Mutational analysis of a nanobody modelled against SdhE

The target is FAD assembly factor SdhE from an unclassified Devosia, possibly a single domain of it.

Target sequence: MTAGEEIAIRRKRLRYRAWHRGTKEMDLVLGPFADAHLENYDEAQLDKLEALMNEEDPPLLKWVLRQEEPPAHVDRSFLDLLIADHEARVAR

Starting nanobody, numbered sequentially like the target: QVQLQESGGGLVQAGDSLRLSCAASGRTTSLSLMGWFRQAPGKEREFVAASASDNVYADSVKGRFTISRNNAKNTVYLQMNSLKPEDTAVYYCVALENLSGSSSSRYNVKVYWGQGTQVTVSS

Backbone model:
Amino acid sequence: MTAGEEIAIRRKRLRYRAWHRGTKEMDLVLGPFADAHLENYDEAQLDKLEALMNEEDPPLLKWVLRQEEPPAHVDRSFLDLLIADHEARVAR
Amino acid sequence: QVQLQESGGGLVQAGDSLRLSCAASGRTTSLSLMGWFRQAPGKEREFVAASASDNVYADSVKGRFTISRNNAKNTVYLQMNSLKPEDTAVYYCVALENLSGSSSSRYNVKVYWGQGTQVTVSS
């Protein structure tokens, strides 16, 4: 398996994880984001997304809805991108 | 408050280039992210590009569009090369103001949208 095939498989697995969070609300936060962004993500960008998806969903949702400040280990620039993407989809 | 004003849209032919600008005014010292979304007729608003700690692009525009930011002018630019008819949309500027450090326990980030600028690419 080539390096290009490994990263393609990783993108598919992360896209699957993004759409299968167990609630419709979390699926709709992460799923469309993954569909729009992942095909051209490099390993470092995939690491950032995977780190967010490894968080428990109740706090992750609170951060996306800005109901709770994320802890220091969370990449705030990446979270802010997720927030902007979610806001664009729920606007109007 | 933050106000955003887009400019640089217009009617061009496939293969042409355009440069969009978005100037932020008001309380601009805490803008953590500036970027671009677009909305084609009958479609939902979709991500195009953002400048934060690094630059990120939607799959459909990577290699053709370049985002840049002048923090001294609180302005973000989108250089759009090799335009295609499918790039036709209203392009909206977005900015996120990070107000963290307040006494609130909430994640104090505000999202601002511009009014949009039309880009039309004829074949």

All structures and binding outcomes here come from computation, and none from experiment.

1. The first mutant has arginine in place of Leu33, in CDR1. Against the target, it is predicted to perform far worse than the parent sequence, meaning the best design so far. Leu33 rests against target Asp80 and Leu81, whereas the mutant finds no reliable binding pose. A longer side chain probably cannot fit here, even one whose charge complements Asp80. Leucine stays.

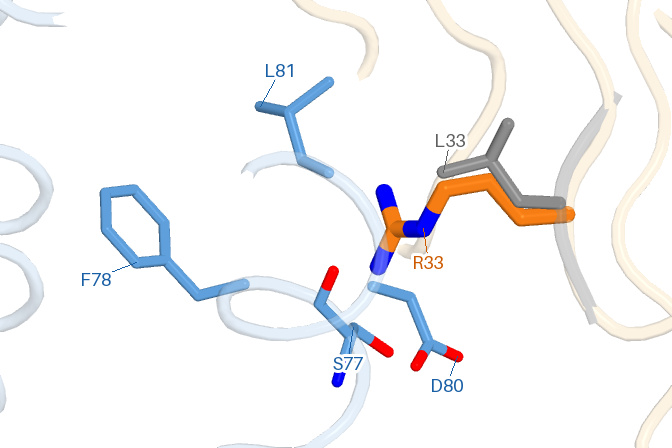
Arginine (new, orange) in place of Leu33 (old, gray), laid onto the parent pose, with target Ser77, Phe78, Asp80 and Leu81 in blue. In every panel, a dashed line is a polar contact in that particular model; the description keeps to bonds found in a majority of the models.

2. With glutamate in place of Ser105, in CDR3, the modelled complex holds about as well as before. Both residues hydrogen-bond to target Glu69 backbone to backbone, which needs no particular side chain. Elsewhere, binder Glu44 gains a salt bridge to target Arg89, and binder Ser53 loses its hydrogen bond to target Ser77. The parent is unchanged.

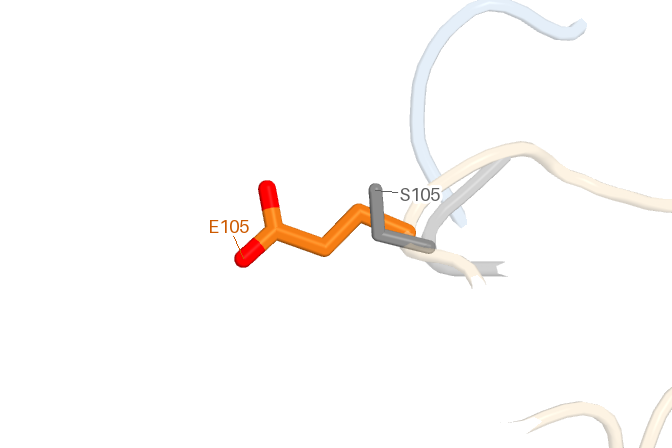
Glutamate in place of Ser105, with no target residue near enough to draw.

3. With tryptophan in place of Leu33, the predicted interaction is severely undermined. Leucine's packing on target Asp80 and Leu81 again gives way to an uncertain pose. Since a charged and an aromatic replacement both fare badly, excess size is the likely common cause. The mutation is discarded.

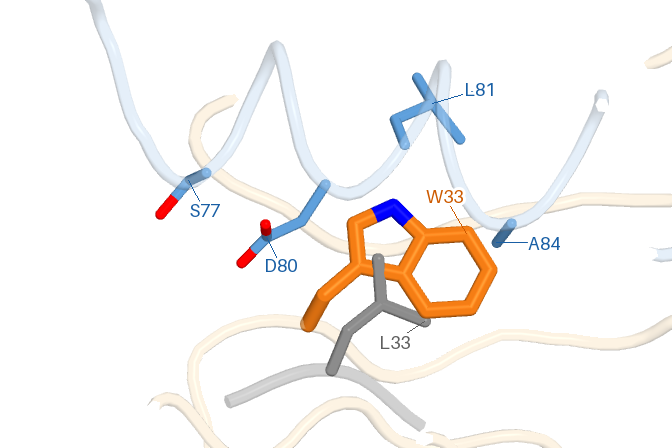
Tryptophan in place of Leu33, with target Ser77, Asp80, Leu81 and Ala84.

4. Following substitution of alanine for Ser53, in CDR2, the complex shows essentially unchanged predicted binding. Alanine lacks the hydroxyl that bonds to target Ser77 and only grazes that residue, so the bond appears to contribute little. Serine is retained.

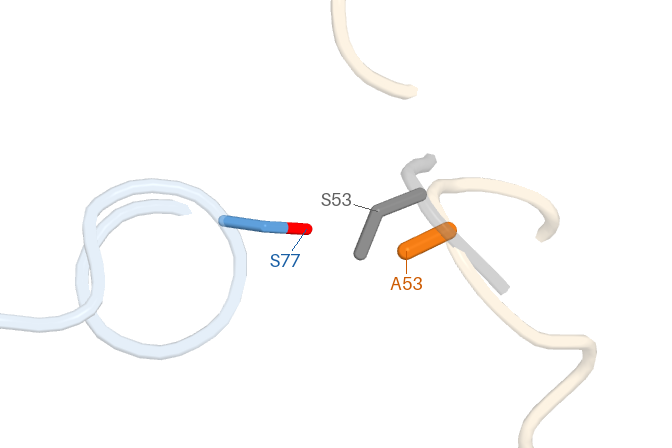
Alanine in place of Ser53, with target Ser77.

5. The mutant with valine in place of Leu96, in CDR3, is predicted to perform better than the parent sequence. Both side chains lie against target Asp80, but the shorter valine may let the loop settle closer: binder Asn98 gains a hydrogen bond to Asp80, and binder Val109 now packs against target Arg66 and Asp80. Binder Leu33, Phe37 and Ser53 lose their contacts with target Asp80, Ala84 and Ser77, respectively. This mutant becomes the parent.

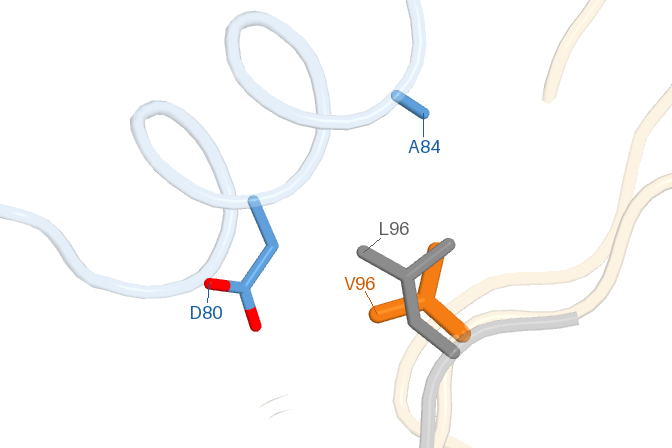
Valine in place of Leu96, with target Asp80 and Ala84.

6. With isoleucine in place of Val111, in CDR3, the complex is expected to stay about as stable. Valine touches target Glu87, and isoleucine also reaches Ile83 and Ala84 on the same helix. Binder Asp59 gains a hydrogen bond to target Asn40. The added contacts bring no clear benefit, and valine stays.

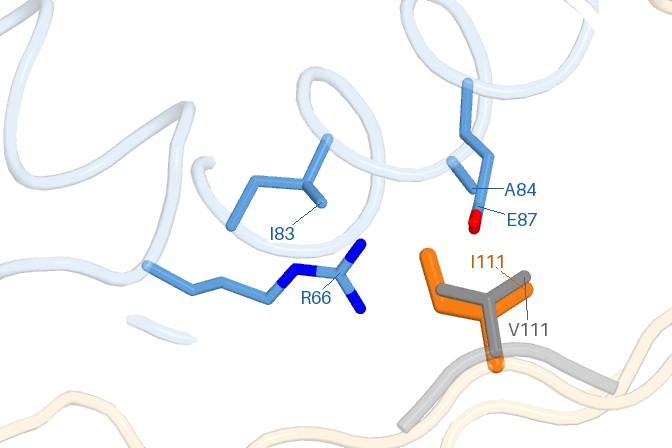
Isoleucine in place of Val111, with target Arg66, Ile83, Ala84 and Glu87.

7. With glutamine in place of Val111, the modelled interaction is badly undermined. The packing on target Glu87 is replaced by no dependable pose. Given that isoleucine is tolerated, the site seems to need a branched, nonpolar side chain, and a polar amide may be costly to bury beside target Ile83 and Ala84. The mutation is dropped.

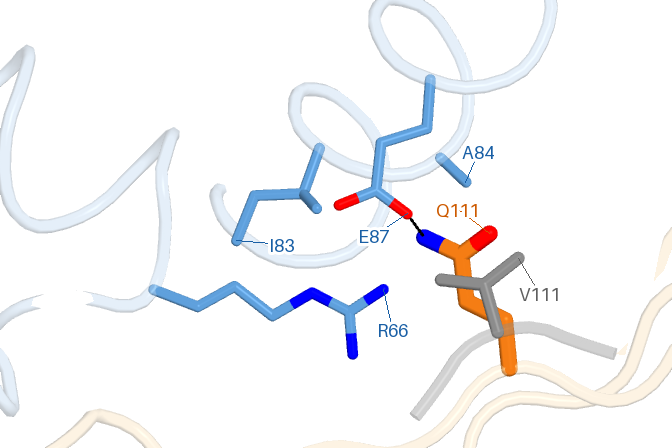
Glutamine in place of Val111, with target Arg66, Ile83, Ala84 and Glu87.

8. With phenylalanine in place of Tyr107, in CDR3, the complex shows greatly impaired predicted binding. Tyrosine packs against target Arg66, Glu69, Pro70, Leu79 and Ile83, bonds to Arg66 through the backbone, and hydrogen-bonds to Asp80. Phenylalanine touches just Arg66 and Glu68. Binder Val109 also leaves target Asp80, although binder Phe37 regains target Ala84. The hydroxyl, the only chemical difference, probably holds the ring in its site. Tyrosine is kept.

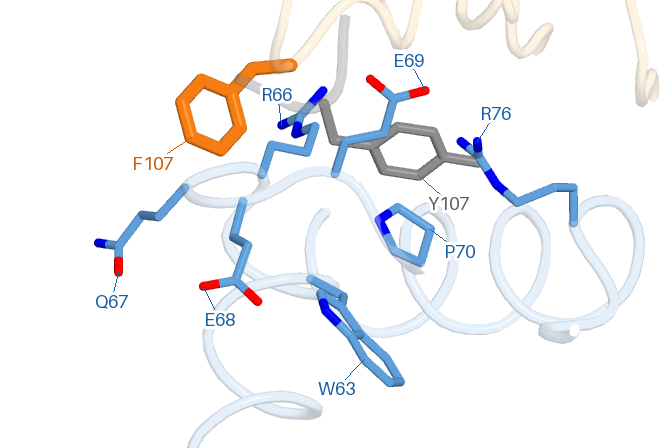
Phenylalanine in place of Tyr107, with target Trp63, Arg66, Gln67, Glu68, Glu69, Pro70 and Arg76.

9. Against the target, the mutant with glutamate in place of Arg106, in CDR3, is predicted to perform worse than the parent. Arginine only brushes the target loop from Arg66 to Glu69, and glutamate makes no stable contact. Despite some new packing, neighbouring binder Tyr107 loses its bonds to target Arg66 and Asp80 and its contact with Leu79. Repulsion from target Glu68 and Glu69 may displace the binder loop. Arginine stays.

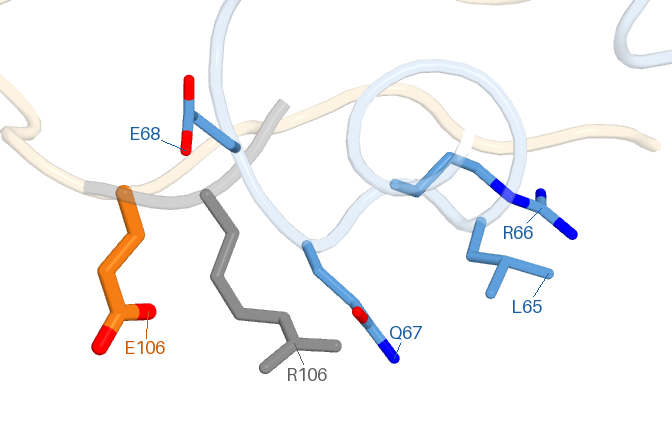
Glutamate in place of Arg106, with target Leu65, Arg66, Gln67 and Glu68.

10. Owing to histidine in place of Tyr107, the modelled complex weakens sharply. Histidine holds none of tyrosine's contacts steadily, and binder Val109 again leaves target Asp80. A new salt bridge from binder Glu44 to target Arg92 does not compensate. Together with the phenylalanine result, this suggests that the site needs both tyrosine's ring and the reach of its hydroxyl. The parent is unchanged.

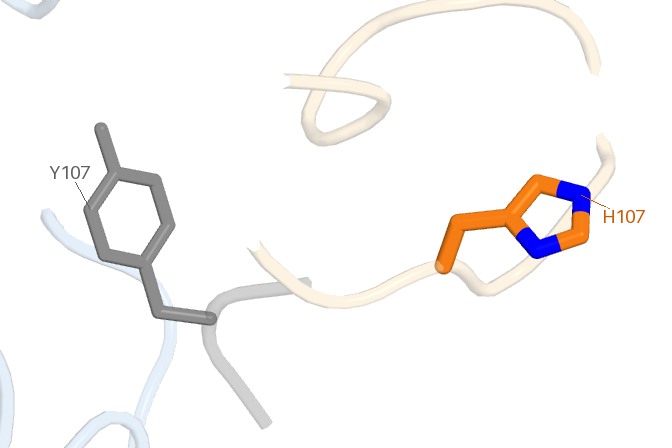
Histidine in place of Tyr107, with the parent laid onto the new pose and no target residue near enough to draw.

11. Due to glycine in place of Ala58, in CDR2, the predicted interaction is reinforced. Alanine skims target Ala36 and Asn40, while glycine forms a backbone hydrogen bond to Asn40. Binder Asp54 and the backbone of Asn55 gain hydrogen bonds to target Gln45, and binder Val56 meets target Tyr41. Removing the methyl group plausibly gives CDR2 the room or flexibility to approach. Gly58 joins Val96 in the parent.

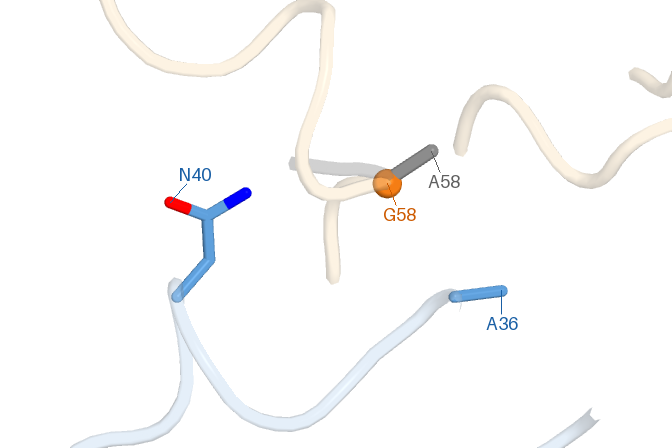
Glycine in place of Ala58, with target Ala36 and Asn40.

12. With tyrosine in place of Val56, in CDR2, the complex shows improved predicted binding. Valine contacts target Tyr41, whereas tyrosine spans Tyr41, Gln45, Phe78 and Leu81. The ring appears to fill a largely hydrophobic patch that valine cannot cover. Binder Ser53 also bonds to target Ser77 through both backbone and side chain. Tyr56 is carried forward.

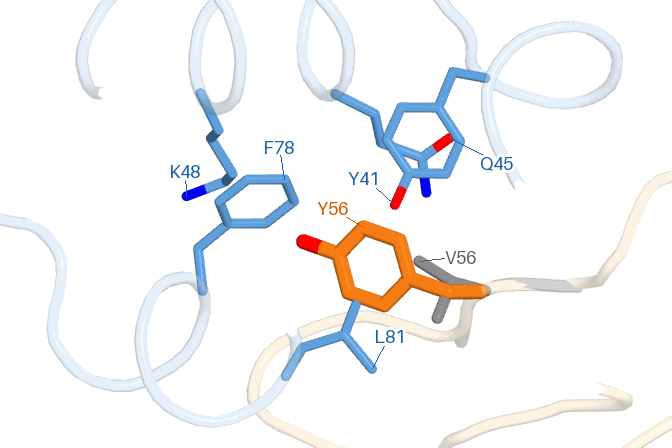
Tyrosine in place of Val56, with target Tyr41, Gln45, Lys48, Phe78 and Leu81.

13. The mutant with glycine in place of Ser105 is predicted to perform on par with the parent sequence. The backbone hydrogen bond to target Glu69 persists, as it does with glutamate, supporting the view that the side chain matters little. Serine remains.

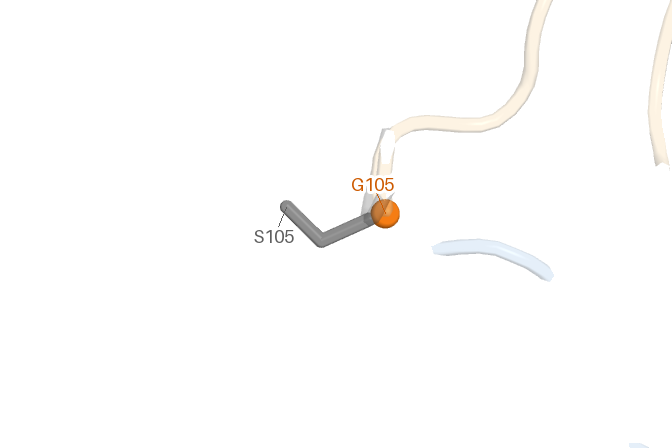
Glycine in place of Ser105, with no target residue near enough to draw.

14. With tyrosine in place of Asn98, in CDR3, the computed complex is about as strong as before. Asparagine's hydrogen bond to target Asp80 is exchanged for bonds to Glu69 and Arg76, and both Tyr98 and binder Tyr107 pack on Arg76. Binder Ser100, Gly101 and Val109 lose their contacts with target Arg76, Glu69 and Asp80, respectively. Gains and losses seem to cancel, and asparagine stays.

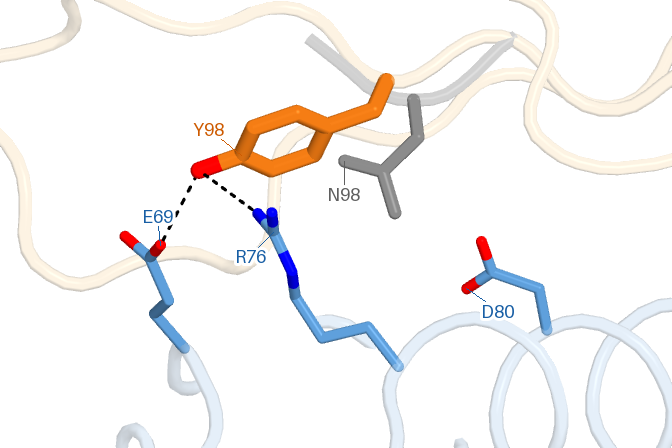
Tyrosine in place of Asn98, with target Glu69, Arg76 and Asp80.

15. With arginine in place of Ser32, in CDR1, the predicted strength of the interaction is undisturbed. Serine's hydrogen bond to target Asp80 becomes a salt bridge, with added packing on Arg76 and Ser77. Binder Gly101 loses its bond to target Glu69 and binder Val109 its contact with Asp80, which may offset the gain. The mutation is not adopted.

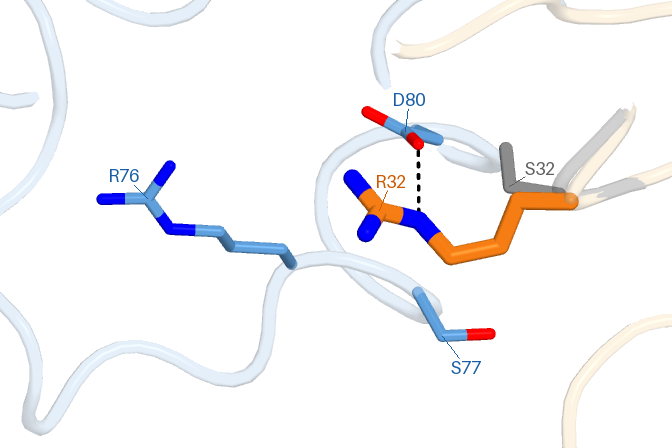
Arginine in place of Ser32, with target Arg76, Ser77 and Asp80.

16. With arginine in place of Lys110, in CDR3, the complex shows much the same predicted binding. The charge is conserved, and either residue makes only marginal contact with target Arg66. A new backbone hydrogen bond from binder Tyr57 to target Asn40 has no evident effect. Lysine is retained.

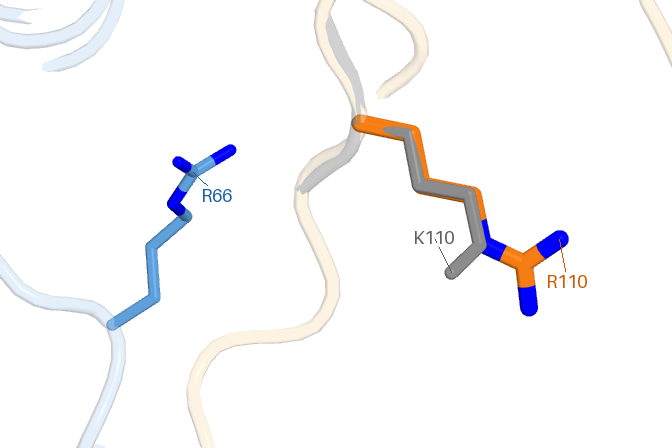
Arginine in place of Lys110, with target Arg66.

17. The mutant with histidine in place of Ser100, in CDR3, is predicted to perform about as well as the parent. Serine's hydrogen bond to target Arg76 gives way to packing against Glu69 and Arg76, apparently an even trade. Serine stays.

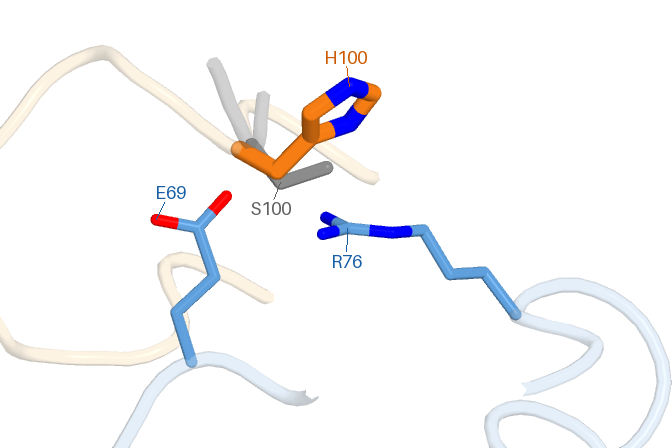
Histidine in place of Ser100, with target Glu69 and Arg76.

The best design carries tyrosine in place of Val56, glycine in place of Ala58 and valine in place of Leu96. It is predicted to bind far better than the starting nanobody, with a confidently modelled interface.

Final sequence: QVQLQESGGGLVQAGDSLRLSCAASGRTTSLSLMGWFRQAPGKEREFVAASASDNYYGDSVKGRFTISRNNAKNTVYLQMNSLKPEDTAVYYCVAVENLSGSSSSRYNVKVYWGQGTQVTVSS

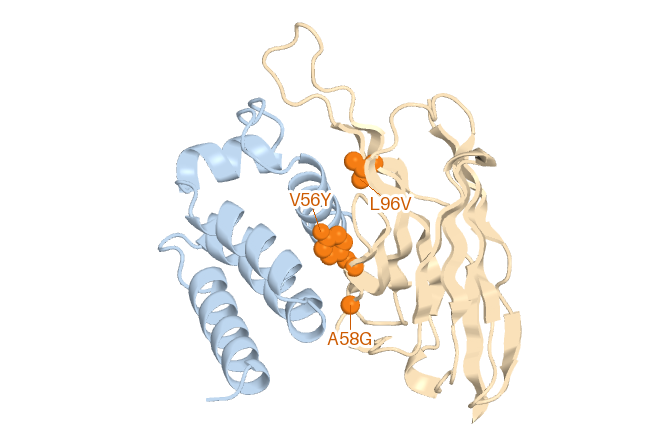
The whole final complex, with the target pale blue, the binder pale orange and the mutated side chains as orange spheres.

Against this target, the predictions favor a binder centred on the helix bearing Asp80 and Leu81. Tyrosine at binder position 107 links that helix to the target's Arg66 to Pro70 loop, and valine at 96 appears to let CDR3 close around Asp80. In CDR2, the predictions favor glycine at 58 beside target Asn40 and a large aromatic residue at 56 over target Tyr41, Phe78 and Leu81. Binder position 33 suits leucine, and 111 suits valine or isoleucine. Framework Phe37, Arg45, Phe47 and Trp113 add packing but remain untested.

The changes to avoid, according to the predictions, are larger side chains at binder position 33, a polar amide at 111, a negative charge at 106, and phenylalanine or histidine at 107. Positions 32, 53, 98, 100, 105 and 110 tolerate the mutations tried, but even a new salt bridge or extra hydrogen bonds there bring no clear gain in predicted binding.